The target is a DNA-binding protein from Hyphomicrobiales.

Target sequence: MQTIADIFDAFGGSSAVARVLGVGASTASEMKRRGNIPPKYWMGIVEGAKRLDLPGVTYEALAKIHAGAVGGAPGAVSDQAPEASEAAQ

Starting nanobody binder, numbered sequentially along the chain: QVQLVESGGGLVQPGGSLRLSCAASGSIFIFNLMGWYRQAPGEQRESVASMFSKGTTNYADSVKGRFTISRDNAKNTVALQMNSLKPEDTAVYYCHALDLEGLSSTKYWGQGTQVTVSS

Folding the sequences together gives this model.
Amino acid sequence: MQTIADIFDAFGGSSAVARVLGVGASTASEMKRRGNIPPKYWMGIVEGAKRLDLPGVTYEALAKIHAGAVGGAPGAVSDQAPEASEAAQ
Amino acid sequence: QVQLVESGGGLVQPGGSLRLSCAASGSIFIFNLMGWYRQAPGEQRESVASMFSKGTTNYADSVKGRFTISRDNAKNTVALQMNSLKPEDTAVYYCHALDLEGLSSTKYWGQGTQVTVSS
Repeated sequence: MQTIADIFDAFGGSSAVARVLGVGASTASEMKRRGNIPPKYWMGIVEGAKRLDLPGVTYEALAKIHAGAVGGAPGAVSDQAPEASEAAQ
Repeated sequence: QVQLVESGGGLVQPGGSLRLSCAASGSIFIFNLMGWYRQAPGEQRESVASMFSKGTTNYADSVKGRFTISRDNAKNTVALQMNSLKPEDTAVYYCHALDLEGLSSTKYWGQGTQVTVSS
């Protein structure tokens, strides 16, 4: 997993992610378009992937993708690396 | 209805190569995930390599750099190129496919093909 789009493709698209998270279709489409999943949704993403048996959708993958965005661009800075590290333990 | 058929297993010397193939029949759609699992005697079945329909791959750490997964979505086939084989790669290799439907998944398994790495 290298991008947010890769995560969405693993689930089968924005409609599938919306159903997994229990959010509106536009909310999921906006996450994909912006390349950012707010940290409040990370547990839903990881647990949904486990339930569906989707490999490579992990807290580490999410943290790496978002850390890359912080390092390269100012925008999507809902960096939860410290919080995600605590949750992963 | 959906059947996964593996081929290409066999006996090979350490350091050798094999290419496994798997074809899916009875399906008119592209699986969300296709991949390979293996099970050695006395061990649990483990994931080896997988590929999503859009090309994202995952490998077990023990095979990274030695194995390469590929897919042909138009033919509903998946292949595993296994290089630099070691005795610990000896196992039954199973083709696996996964289709997503709503909040659940449907999983498909092949019958398995034996890979033996021995002098």

All structures and effects on binding described here come from computer prediction, not laboratory measurement.

What does p.Phe52Tyr do in the binder's CDR2, where phenylalanine packs against target Met1, Ala10, Leu54 and Pro55?

Result: Computed binding goes up sharply, and this design becomes the parent sequence. Tyrosine keeps the packing and hydrogen-bonds to the target's Pro55 backbone, while binder Asn32 gains a bond to the target's Ala10 backbone. The added hydroxyl probably anchors a ring that already fits.

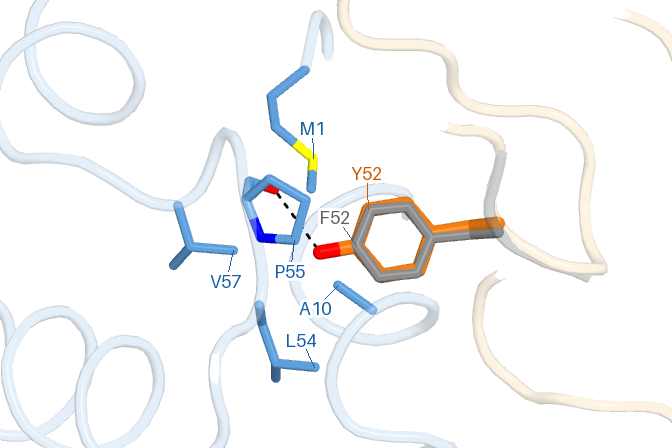
p.Phe52Tyr beside target Met1, Ala10, Leu54 and Pro55, with the old side chain gray, the new one orange and target residues blue. Here and below, any dashes link polar atoms that lie close in one sampled model; the text counts only contacts that most of the models share.

What follows from p.Asn32Tyr/p.Tyr52Phe, which replaces the CDR1 and CDR2 residues bonded to the target backbone at Ala10 and Pro55?

Result: The pair is predicted to be strongly deleterious. No reliable binding arrangement emerges, so the mutations' separate effects cannot be read.

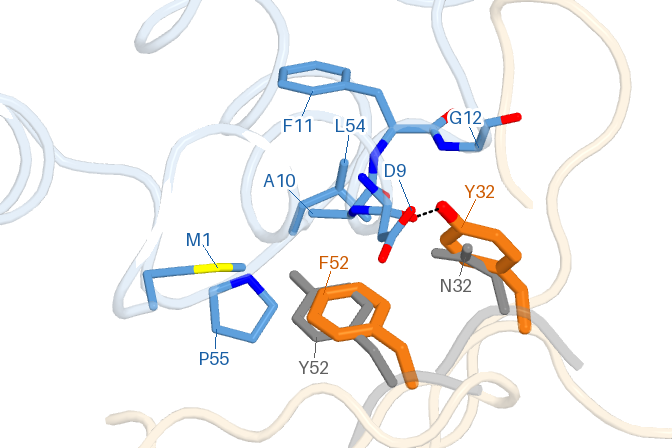
p.Asn32Tyr/p.Tyr52Phe near target Ala10, Gly12 and Pro55.

How does p.Leu103Tyr/p.Ser105Tyr fare in CDR3? Leu103 touches target Arg19 and Val20, and Ser105 rests on target Leu52, bonding to its backbone.

Result: Computed binding goes down. The tyrosines touch Arg19 and Leu52, but the Val20 contact and backbone bond disappear, and binder Leu98 leaves target Asp53. Two large rings may fit this stretch poorly.

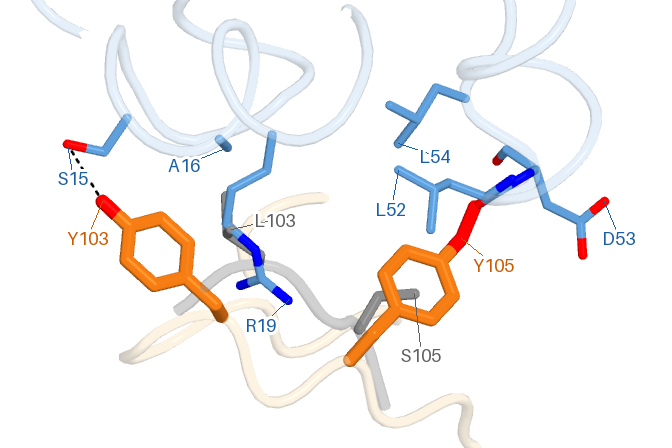
p.Leu103Tyr/p.Ser105Tyr near target Arg19 and Leu52, with the old binder overlaid on the new pose.

What happens with p.Tyr52Pro, at the ring that lies against target Met1, Ala10, Leu54 and Pro55?

Result: Computed binding falls steeply, and the binder's placement becomes uncertain. Proline likely cannot span this mostly nonpolar patch, and it has no hydroxyl for the Pro55 backbone.

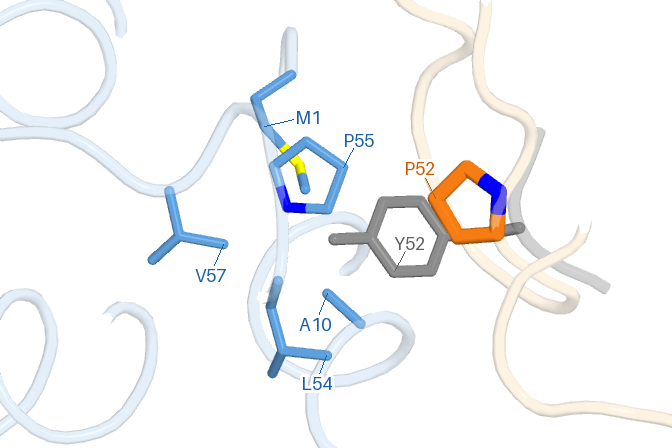
p.Tyr52Pro overlaid on the earlier design's pose, near target Met1, Ala10 and Pro55.

What about p.Tyr52Leu/p.Leu98Lys, changing that same ring and a CDR3 leucine that touches target Asp53?

Result: This design is predicted to be highly deleterious and yields no dependable complex. Losing the tyrosine is a plausible cause, though the lysine's share is unknown.

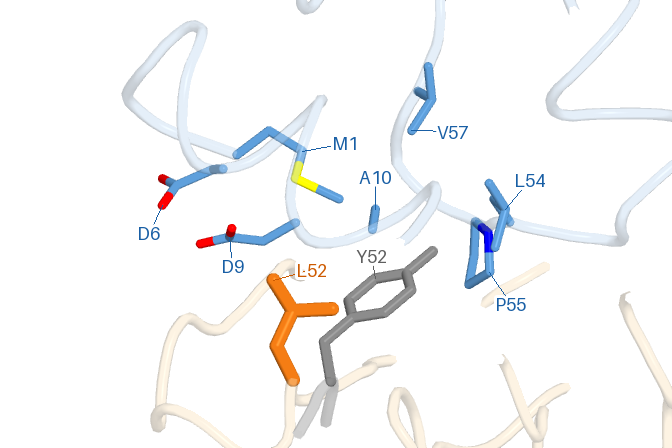
p.Tyr52Leu near target Met1, Ala10, Leu54 and Pro55.

How does p.Lys54Arg affect CDR2, where the lysine lies against target Asp9?

Result: Computed binding drops. Arginine keeps both the positive charge and the Asp9 contact, so the contacts do not explain the decline.

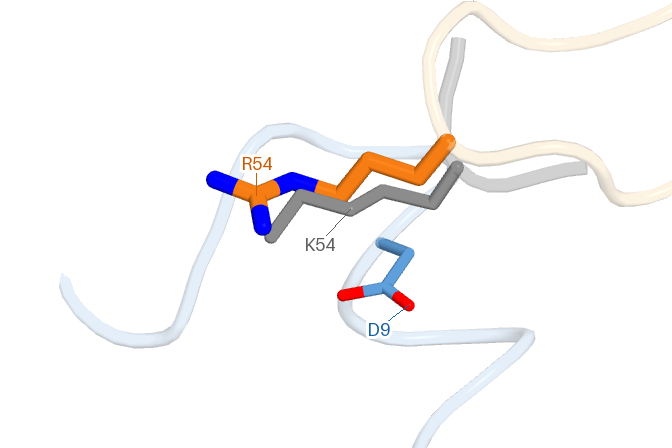
p.Lys54Arg beside target Asp9.

And p.Lys54Leu, which puts an uncharged side chain at that Asp9 contact?

Result: The mutation is predicted to be beneficial and enters the parent sequence. Binder Leu54 packs on Asp9, and the backbones of binder Leu54 and Thr56 hydrogen-bond to it. Thr56 also reaches target Asp6, while Tyr52 trades packing on target Pro55 for Asp9. Leucine may let the loop settle closer to the target helix, where its backbone can satisfy the aspartate.

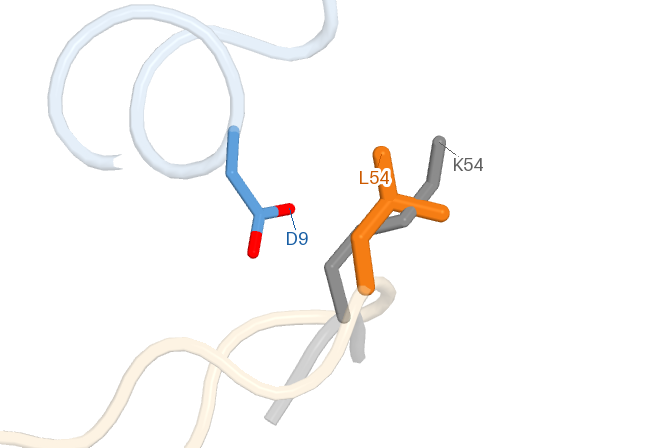
p.Lys54Leu beside target Asp9.

What does p.Tyr52Pro do in this parent sequence, where the tyrosine touches target Met1, Asp9, Ala10 and Leu54 and bonds to Pro55?

Result: Again computed binding goes far down, with no trustworthy placement. The new bonds to Asp9 apparently cannot make up for the tyrosine.

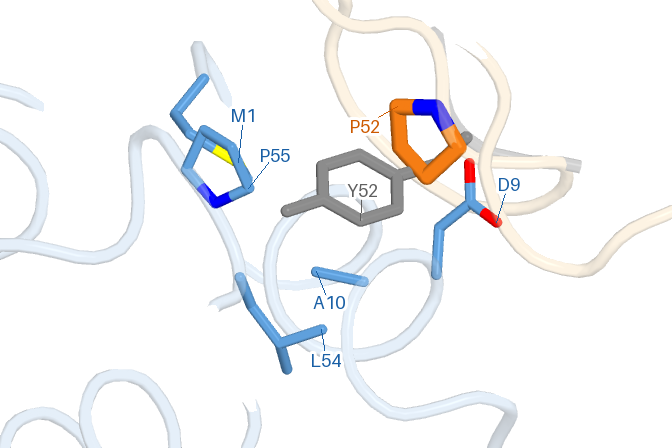
p.Tyr52Pro overlaid on the earlier design's pose, near target Asp9, Ala10 and Pro55.

What comes of p.Ser53Arg/p.Asn58Val in CDR2? Ser53 only grazes target Asp9, while Asn58 sits against target Pro55 and Gly56.

Result: Computed binding goes up, and both mutations join the parent sequence. Arg53 still only grazes Asp9, Val58 keeps the asparagine's contacts, and binder Tyr52 packs on Pro55 again. Valine may suit that nonpolar loop and arginine the nearby acid, but neither can be credited alone.

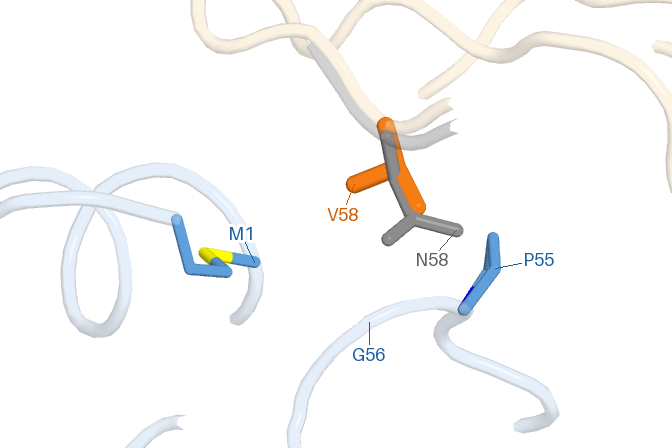
p.Asn58Val near target Met1, Pro55 and Gly56.

How does p.Leu98Phe play out, given that this CDR3 leucine touches target Asp53 and Leu54?

Result: The mutation is predicted to be deleterious. Phenylalanine keeps only the Leu54 contact. Binder Tyr52 stops packing on target Pro55, Leu103 leaves target Val20, and Ser105 loses its bond to target Leu52, suggesting that the larger ring shifts its neighbors.

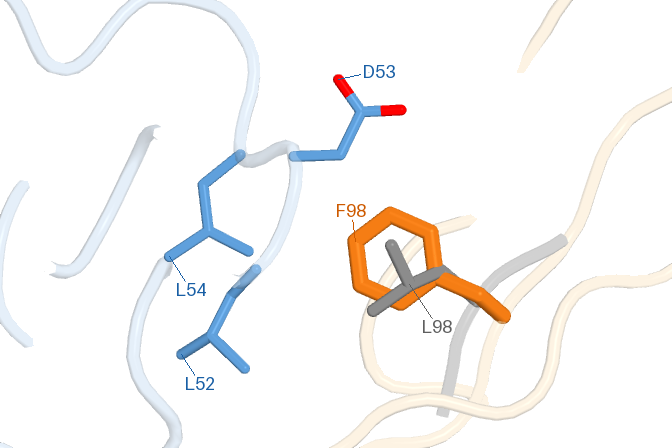
p.Leu98Phe near target Leu52, Asp53 and Leu54.

What does p.Asn32Tyr do on its own, replacing the asparagine bonded to the target's Ala10 backbone?

Result: Computed binding goes down markedly. Yet the tyrosine bonds to the target backbone at Asp9, Ala10 and Gly12 and packs on the latter two, while binder Leu98 leaves target Leu54. The contacts explain little here, although the bulkier residue may disturb the overall fit.

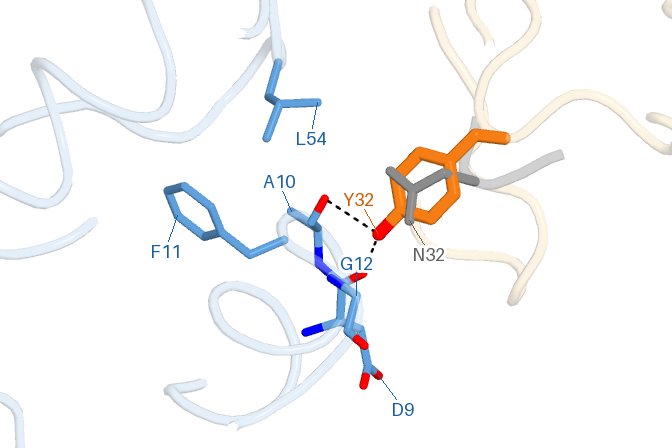
p.Asn32Tyr near target Asp9, Ala10 and Gly12.

What is the effect of p.Ile28Pro/p.Leu54Arg? Ile28 in CDR1 has no consistent target contact, while binder Leu54 packs on target Asp9 and bonds to it through its backbone.

Result: Together they are predicted to be deleterious. Pro28 also lacks a consistent contact. Arg54 forms a salt bridge with Asp9, but the backbone bonds from binder positions 54, 55 and 56 vanish, as does Tyr52's packing on Asp9. The bridge seems a poor trade, though proline may contribute.

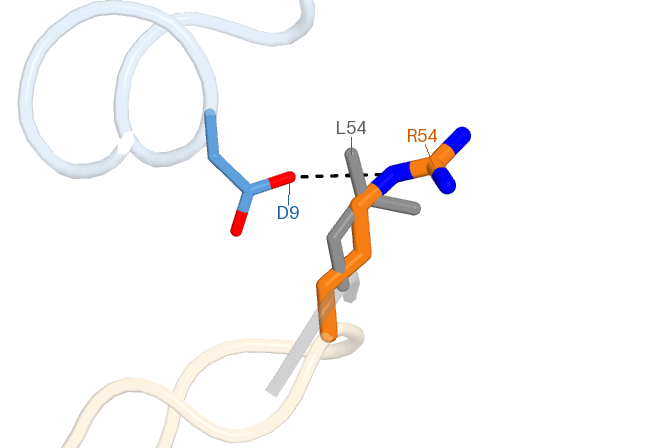
p.Leu54Arg beside target Asp9.

How does the binder respond to p.Tyr52Asp, at the residue touching target Met1, Asp9, Ala10, Leu54 and Pro55?

Result: Computed binding plunges, and the complex cannot be modelled with confidence. A short, negative side chain probably covers this patch poorly and may repel Asp9.

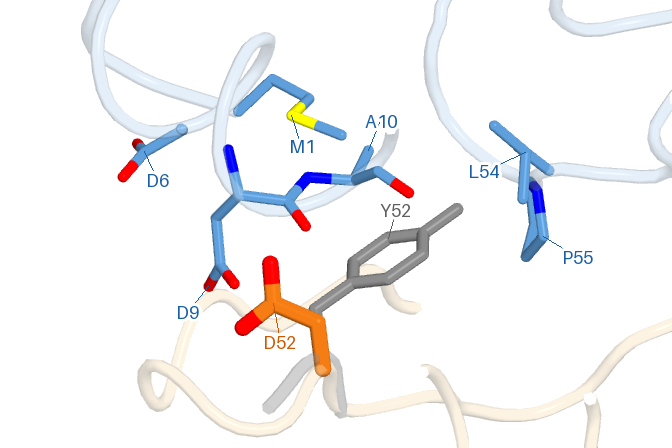
p.Tyr52Asp overlaid on the earlier design's pose, near target Met1, Asp9 and Pro55.

What does p.Leu54Ile/p.Leu103Glu bring, changing the leucines that meet target Asp9 and target Arg19 and Val20, respectively?

Result: A strongly deleterious effect is predicted. Ile54 still touches Asp9, but binder positions 54 and 55 lose their backbone bonds to it, and Tyr52 leaves target Asp9 and Leu54. Glu103 touches Arg19 without a salt bridge. Isoleucine's branch near the backbone may distort CDR2, though the two effects are not separated.

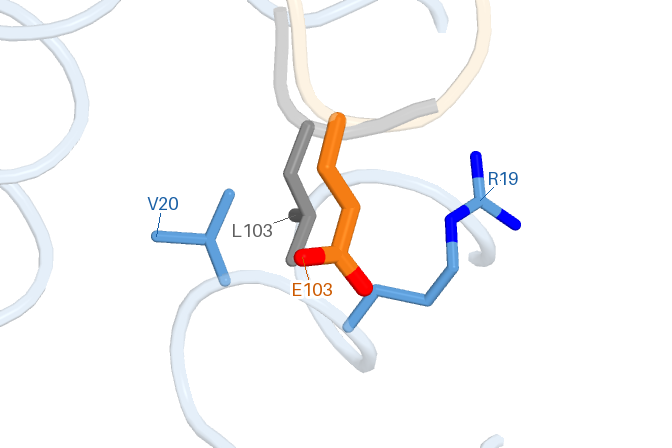
p.Leu103Glu near target Arg19 and Val20.

What about p.Thr56Lys? This CDR2 threonine touches target Met1 and hydrogen-bonds to target Asp6 and Asp9, the latter through its backbone as well.

Result: Computed binding goes down substantially. Lysine makes a salt bridge with Asp6 and a hydrogen bond to target Gln2, but binder Tyr52, Leu54 and Gly55 lose packing or backbone bonds to Asp9, as does position 56 itself. The short threonine likely holds the loop close in a way lysine cannot.

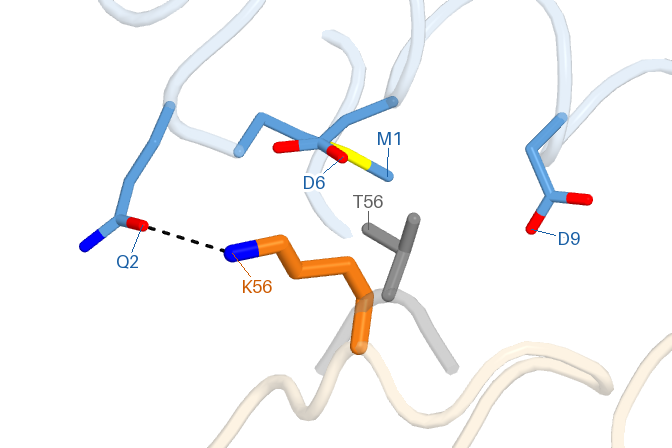
p.Thr56Lys near target Gln2, Asp6 and Asp9.

What happens when p.Leu103Val shortens the side chain resting on target Arg19 and Val20?

Result: The mutation is predicted to be neutral, and the parent sequence stays. Valine gives up both contacts and merely brushes target Leu52, so that packing seems to contribute little.

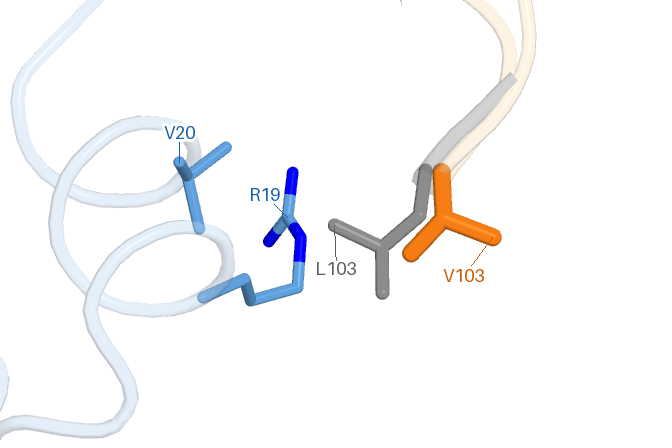
p.Leu103Val near target Arg19 and Val20.

How does p.Leu100Gly/p.Ser105Gly affect CDR3, where Leu100 packs on target Phe11 and Leu52, and Ser105 bonds to the Leu52 backbone?

Result: Computed binding declines. Neither glycine keeps a stable contact, binder Leu98 leaves target Asp53 and Leu54, and Tyr52 stops packing on target Pro55. Lost nonpolar packing and a floppier loop could both contribute.

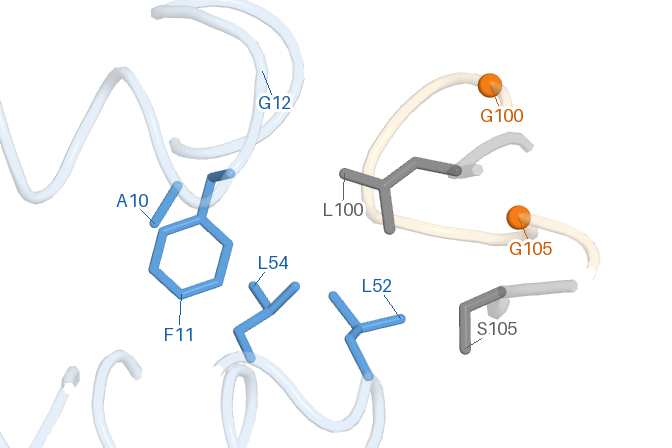
p.Leu100Gly/p.Ser105Gly near target Phe11, Leu52 and Leu54.

What follows from p.Tyr52His/p.Leu54His, replacing the ring over target Met1, Asp9, Ala10, Leu54 and Pro55 and the leucine beside Asp9?

Result: The design is predicted to be severely deleterious. His54 keeps the backbone bond to Asp9 and adds one from its side chain, but His52 touches only Ala10. Binder Asn32 and Gly55 lose their bonds to Ala10 and Asp9. The smaller, more polar ring at 52 is a likely cause, though it is not tested alone.

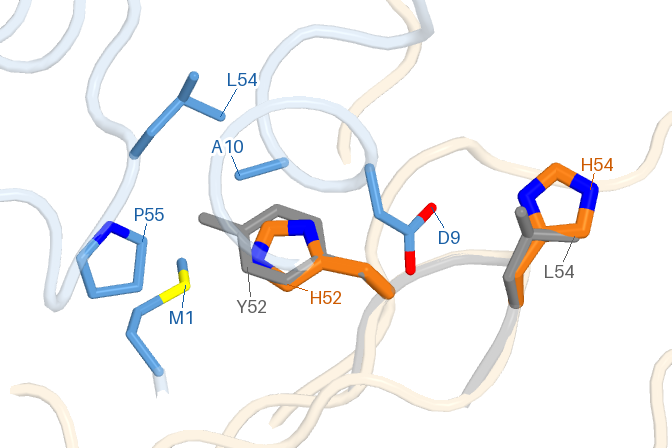
p.Tyr52His/p.Leu54His near target Asp9, Ala10 and Pro55, with the old binder overlaid on the new pose.

The best design overall carries p.Phe52Tyr/p.Ser53Arg/p.Lys54Leu/p.Asn58Val, all in CDR2. Its interface is modelled with confidence, and its computed binding is far above that of the starting nanobody.

Final sequence: QVQLVESGGGLVQPGGSLRLSCAASGSIFIFNLMGWYRQAPGEQRESVASMYRLGTTVYADSVKGRFTISRDNAKNTVALQMNSLKPEDTAVYYCHALDLEGLSSTKYWGQGTQVTVSS

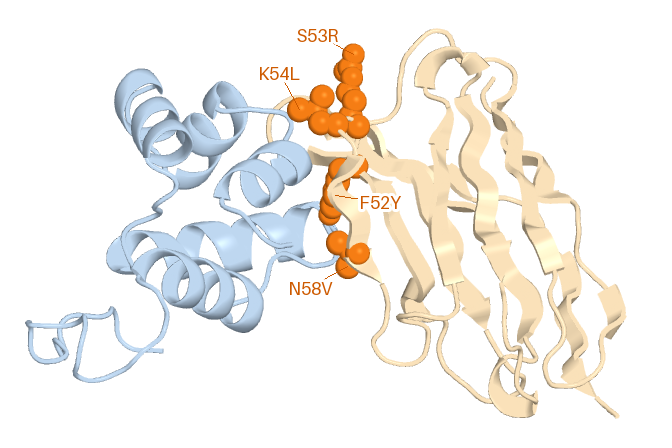
The whole final complex, with the target pale blue, the binder pale orange and side chains that differ from the start as orange spheres.

What does this target want from a binder? The predictions favor tyrosine at binder position 52, covering the patch around target Met1, Ala10, Leu54 and Pro55 and bonding to the Pro55 backbone. They favor leucine at 54 and threonine at 56, with the backbone of binder residues 54 to 56 bonded to target Asp9. Arg53 and Val58 are favored as a pair, and the small, polar Asn32 is preferred to tyrosine.

In CDR3, the predictions favor leucine over phenylalanine at 98, and keeping Leu100 and Ser105 against target Leu52, while position 103 accepts leucine or valine. Binder Leu33 on target Pro55 and the salt bridge from Lys107 to target Asp53 are present in both the starting and final designs but remain untested.

The predictions argue against replacing Tyr52, adding large rings at 32 or 98, and placing long, positive side chains at 54 or 56. Salt bridges to the target's aspartates appear not to repay the loss of a closely fitted CDR2 backbone.